Mutating a minibinder against a MarR family protein

The target is a MarR family protein from Paraoerskovia marina.

Target sequence: MTPSDPVRRRLAAISSTTLTMQQLRVLAILHAHGPQRATELANRLQVSAATTSGILDRLEAGGYLERRQHELDGRARAITLTPHGRASILAVVD

Starting binder: PSEADLAPDQRLLLRFFRSQARASREAVREILREDAGPEGLREVRRIRRQFRRLRRRFERYFRDFL

Modelled complex:
Amino acid sequence: MTPSDPVRRRLAAISSTTLTMQQLRVLAILHAHGPQRATELANRLQVSAATTSGILDRLEAGGYLERRQHELDGRARAITLTPHGRASILAVVD
Amino acid sequence: PSEADLAPDQRLLLRFFRSQARASREAVREILREDAGPEGLREVRRIRRQFRRLRRRFERYFRDFL
Repeated sequence: MTPSDPVRRRLAAISSTTLTMQQLRVLAILHAHGPQRATELANRLQVSAATTSGILDRLEAGGYLERRQHELDGRARAITLTPHGRASILAVVD
Repeated sequence: PSEADLAPDQRLLLRFFRSQARASREAVREILREDAGPEGLREVRRIRRQFRRLRRRFERYFRDFL
């Protein structure tokens, strides 16, 4: 079956919902609050550092976020949304 | 508690869920309009299953919080 273009776009948006609830929470936090460190995310999610690392690894592998090396200001790595990550949590329409 | 009491990231999640619900309904409607044969019905069942899984995750999250 070959759906029309608008249906294909809707199906693509629905497909992005295969993310777990914790993965969706990470994307929403990054969008709403800006760049975060892994420890800040672990605290907001109320999960262990190990669990947080696993969530971040999967999201980074999927292209939803990236870890950036920042200047020496006490934040070694900031986690930020990619354009793909932002589009996914905003459920980009159109 | 009301939606206004949610944190900004939680409000975003609720908006995301509502958008997915609309997209799921519209996709089902379009498929049934274009082809209600066995292949089309298979796709409708797939979409409904995916949305039911998403709904359960959101209900658990917001119920436990709300």

All structures and binding outcomes here are computed predictions, and none has been measured in an experiment.

1. Binder F58, in helix 2, rests against target M21 and L24. What does F58→H do? Prediction: The mutant is expected to bind far worse, and it cannot be placed reliably on the target. Histidine keeps a ring but is probably too polar for these hydrophobic partners.

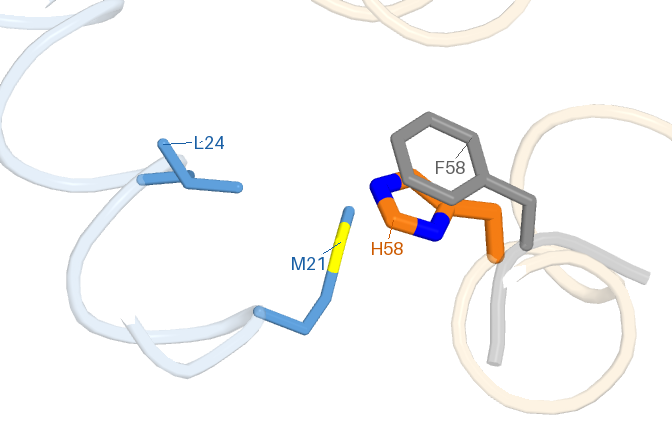
F58→H beside target M21 and L24, with the old side chain in gray, the new one in orange and target residues in blue. In every panel, a dashed line is a polar contact in that particular model; the text goes by what most predictions agree on, which may be fewer bonds.

2. Binder E34, in helix 1, hydrogen-bonds to target S4. How does E34→W fare? Prediction: It is expected to hurt. The hydrogen bond disappears and the tryptophan finds no lasting partner on the target, which may leave a large, greasy ring exposed to water.

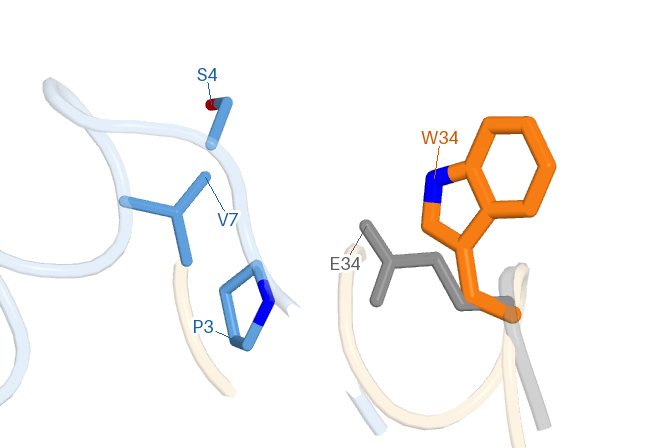
E34→W with target P3, S4 and V7.

3. Binder Y61, in helix 2, lies against target M21 and R25. What follows from Y61→Q? Prediction: Binding is modelled as worse. Glutamine only grazes target M21 and misses R25, and binder L13 also loses touch with M21. The larger tyrosine seems to support the packing of both helices here.

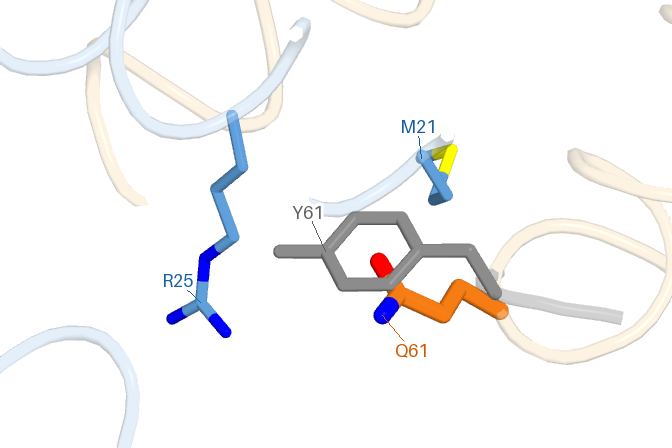
Y61→Q with target M21 and R25.

4. Binder L12, in helix 1, nestles among target A28, H31 and I89. What is the effect of L12→Q? Prediction: This mutation is expected to hurt badly, and no dependable bound arrangement emerges. A polar amide is probably a poor substitute for leucine against this largely nonpolar patch.

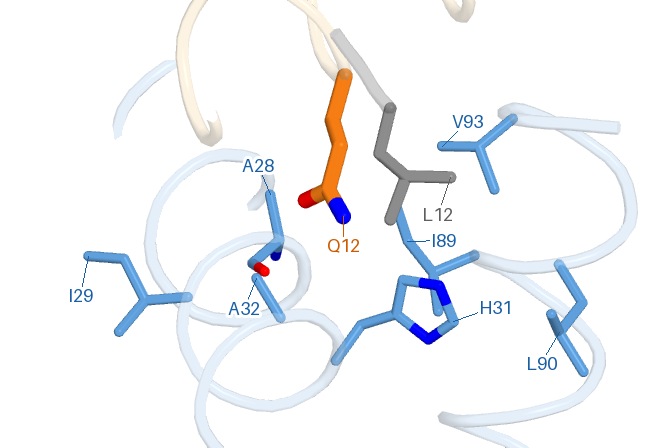
L12→Q among target residues including A28, H31 and I89.

5. Binder Q20, in helix 1, touches target T17. Does Q20→D change anything? Prediction: The design is predicted to bind much worse, with its position on the target left uncertain. Aspartate is shorter and negatively charged, so it may fall short of T17 while being costly to pull out of water.

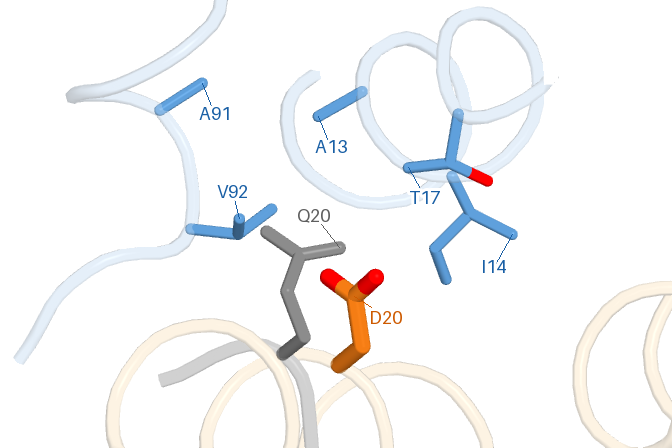
Q20→D near target A13, I14, T17, A91 and V92.

6. Binder R57, in helix 2, hydrogen-bonds to the backbone of target T17 and L19. What happens with R57→M? Prediction: It is expected to help, and M57 is carried forward in the best design so far. Methionine settles against target T20 and M21. Its flexible, nonpolar side chain probably gains more from this packing than arginine does from hydrogen bonds that compete with water.

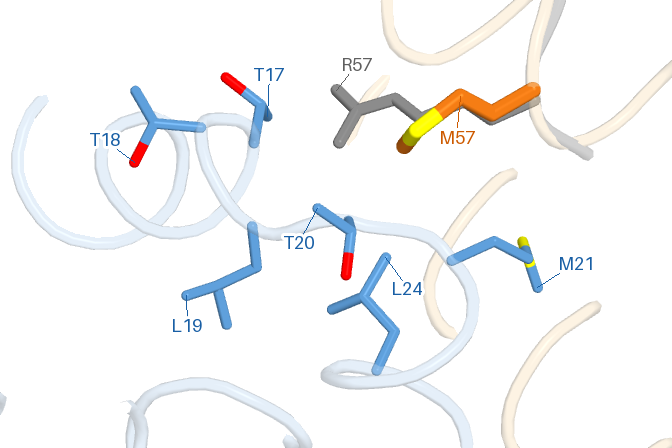
R57→M alongside target T17, L19, T20 and M21.

7. Binder L12 contacts target A28, H31 and I89. How does the design respond to L12→E? Prediction: It is predicted to bind far worse than the best design so far, and no trustworthy placement is found. Glutamate brings a charge where glutamine brings an amide in round 4, and the two results suggest that this site needs a hydrophobic side chain.

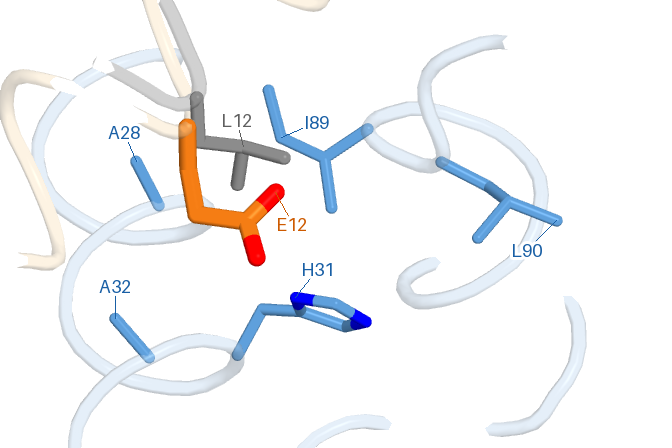
L12→E among target A28, H31, A32, I89 and L90.

8. Binder F16, in helix 1, presses against target L24 and I89. What comes of F16→A? Prediction: The mutation is expected to hurt greatly. The binder shifts, bringing the alanine against target V92 and V93. Binder L13 loses target M21 and L24, and binder F58 loses L24, while binder L12, Q20 and L54 pick up target V93, L11 and I14, respectively. The large ring probably keeps the surrounding contacts in register.

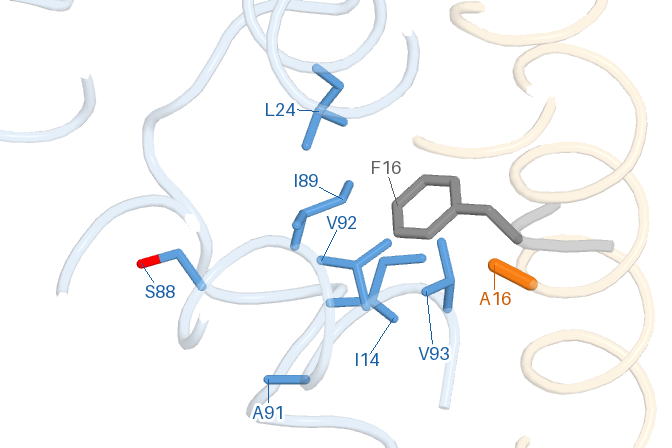
F16→A with target residues including L24, I89, V92 and V93.

9. Binder D9, in helix 1, sits against target A28, I29 and H33 and hydrogen-bonds to that histidine. What does D9→F do? Prediction: Much worse binding is expected, and the binder has no well-defined seat on the target. Phenylalanine cannot make the hydrogen bond, and its ring may be too bulky for the space.

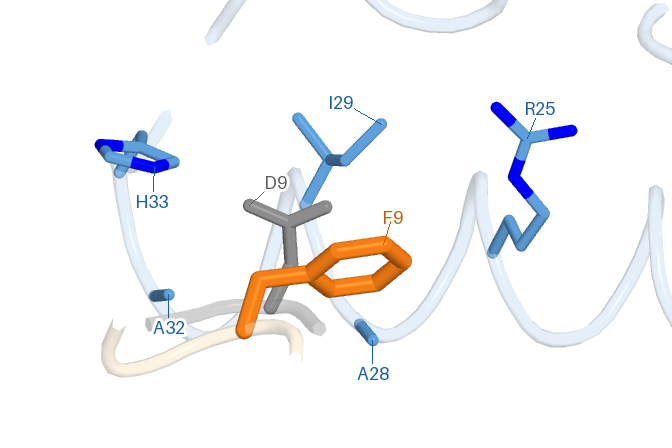
D9→F near target R25, A28, I29, A32 and H33.

10. Binder D9 touches target A28, I29 and H33, with a hydrogen bond to the last. What does D9→E do? Prediction: The mutant is predicted to bind better, so E9 joins M57 in the best design so far. Glutamate keeps the hydrogen bond to target H33 and the contacts with A28 and I29, while binder I47 gains target I14. The longer side chain may preserve the polar link while letting the helices sit more comfortably.

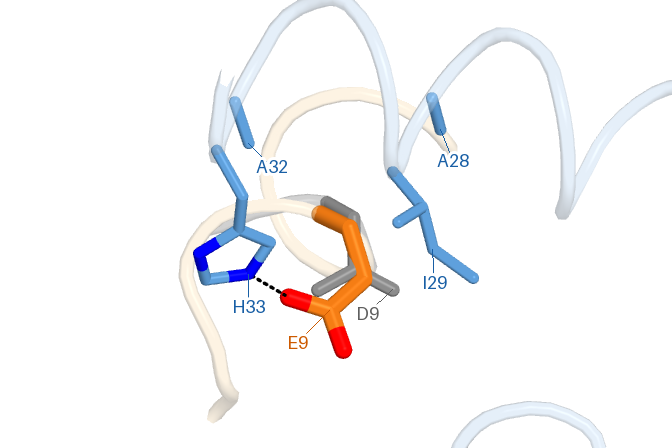
D9→E near target A28, I29, A32 and H33.

11. Binder E34 still hydrogen-bonds to target S4. How does E34→H fare? Prediction: Binding is expected to stay about the same, and E34 is kept. Histidine only brushes target V7, and binder E30 loses its contact with V7. The bond to S4 thus looks dispensable, and the result of round 2 may owe more to tryptophan itself.

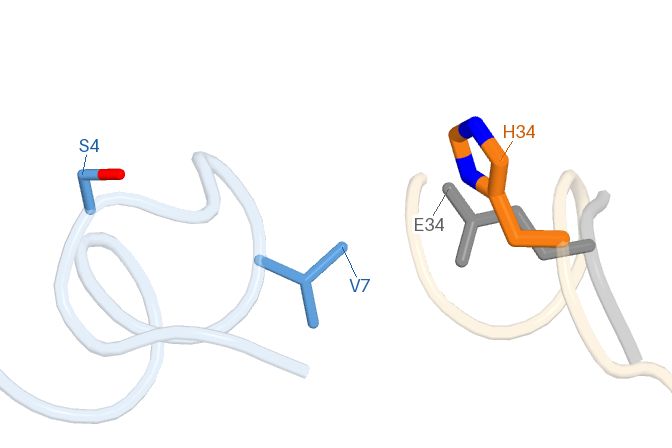
E34→H with target S4 and V7.

12. Binder Y61 leans on target M21 and R25. What is the effect of Y61→F? Prediction: It is expected to hurt a great deal. The ring keeps target M21, which binder F62 now also touches, but loses target R25. Binder L13 and I47 part from target M21 and I14, respectively, and binder R53 loses its hydrogen bond to the target T17 backbone. With round 3, this suggests that tyrosine's ring and hydroxyl together help position the binder. The contacts do not explain why so small a change costs so much.

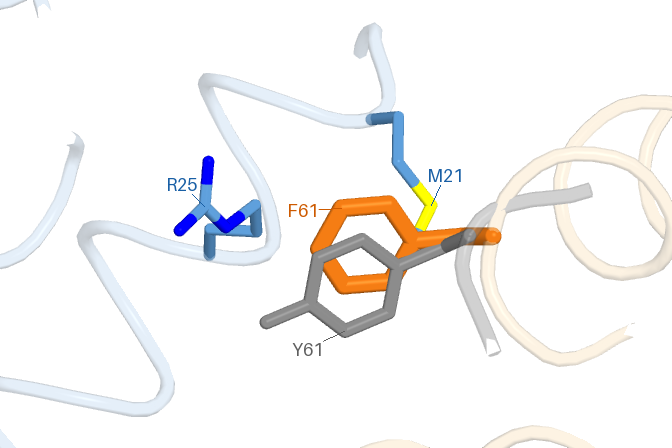
Y61→F with target M21 and R25.

13. Binder L13, in helix 1, fits among target M21, L24, R25 and A28. What happens with L13→T? Prediction: The design is predicted to bind far worse, and how it would dock is unclear. Threonine is shorter, more polar and less suited to a helix, so it probably fills this hydrophobic site poorly.

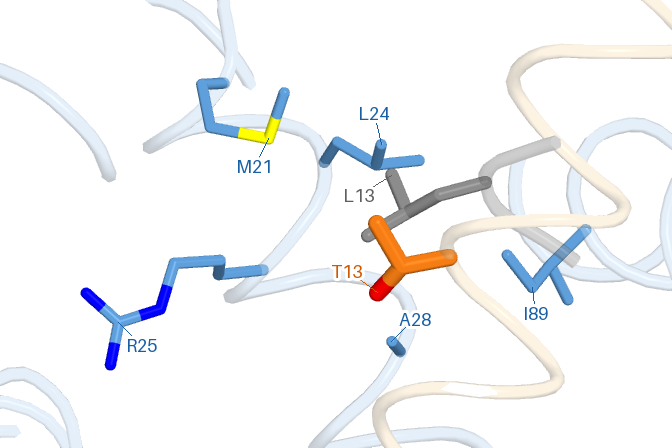
L13→T among target M21, L24, R25, A28 and I89.

14. In the best design so far, binder F16 touches target S16, L24 and I89. What follows from F16→V? Prediction: This is expected to hurt. Valine keeps target I89 and reaches I14 and V92, but gives up S16 and L24. Binder Q20 moves its hydrogen bond from the backbone of target A13 to that of R10 and leaves T17. Binder E26 loses its packing against target R10, and binder E34 gains target M1. Like alanine, valine seems too small to replace the ring, despite being hydrophobic.

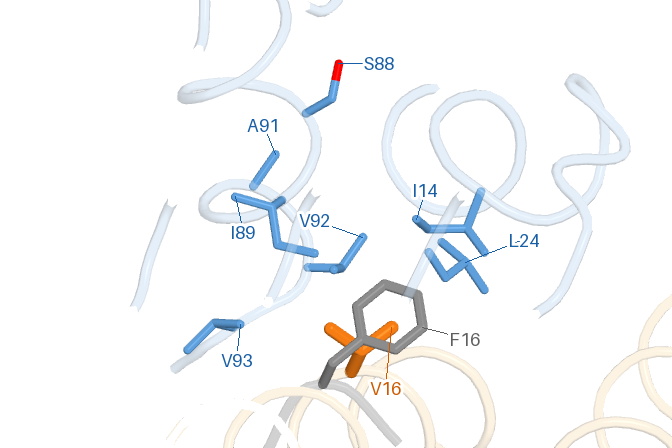
F16→V with target residues including I14, L24, I89 and V92.

15. Binder Q20 now hydrogen-bonds to the backbone of target A13 and lies against I14 and T17. Does Q20→R change anything? Prediction: Little difference in binding is expected, so Q20 stays. Arginine touches target T17 and A91, while binder I47 loses target I14. Set beside aspartate in round 5, this suggests that a long polar side chain without negative charge matters more than the particular hydrogen bond.

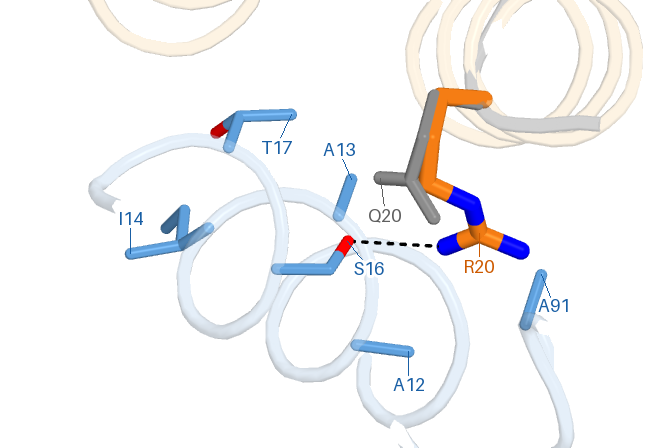
Q20→R near target residues including A13, I14, T17 and A91.

16. Binder Q50, in helix 2, makes only glancing contact with target I14, T17 and T18. What comes of Q50→R? Prediction: Computed binding is essentially unchanged, and Q50 is retained. Arginine just skims target T17, so this position probably contributes little with either residue.

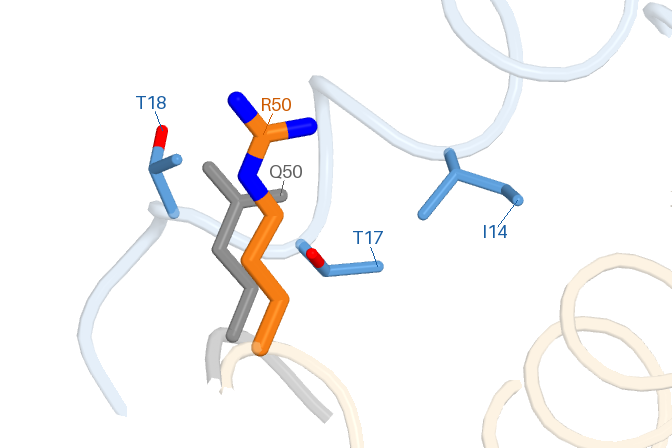
Q50→R with target I14, T17 and T18.

The best design overall carries D9→E/R57→M. It is predicted to bind far better than the starting binder, and its interface is modelled with confidence.

Final binder: PSEADLAPEQRLLLRFFRSQARASREAVREILREDAGPEGLREVRRIRRQFRRLRRMFERYFRDFL

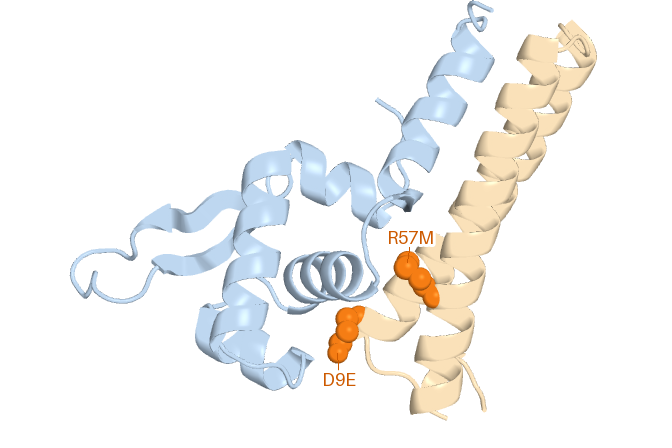
The final complex, with the target in pale blue, the binder in pale orange and the side chains changed by D9→E/R57→M as orange spheres.

Against this target, the predictions favor a hydrophobic core built from both binder helices. In helix 1, leucine at position 12 covers target A28, H31 and I89, leucine at 13 meets target M21, L24, R25 and A28, and a large ring at 16 spans target L24 and I89. In helix 2, methionine at 57, phenylalanine at 58 and tyrosine at 61 gather around target M21, with the tyrosine also reaching target R25.

Beside that core, the predictions favor glutamate at binder position 9, hydrogen-bonded to target H33, and a long polar residue such as glutamine or arginine at binder position 20. Binder positions 34 and 50 appear less demanding, accepting histidine and arginine, respectively, without gain. The binder changes to avoid are polar residues at 12, 13 or 58, small ones at 16, aspartate at 20, phenylalanine at 9, tryptophan at 34, and replacing the tyrosine at 61, even with phenylalanine.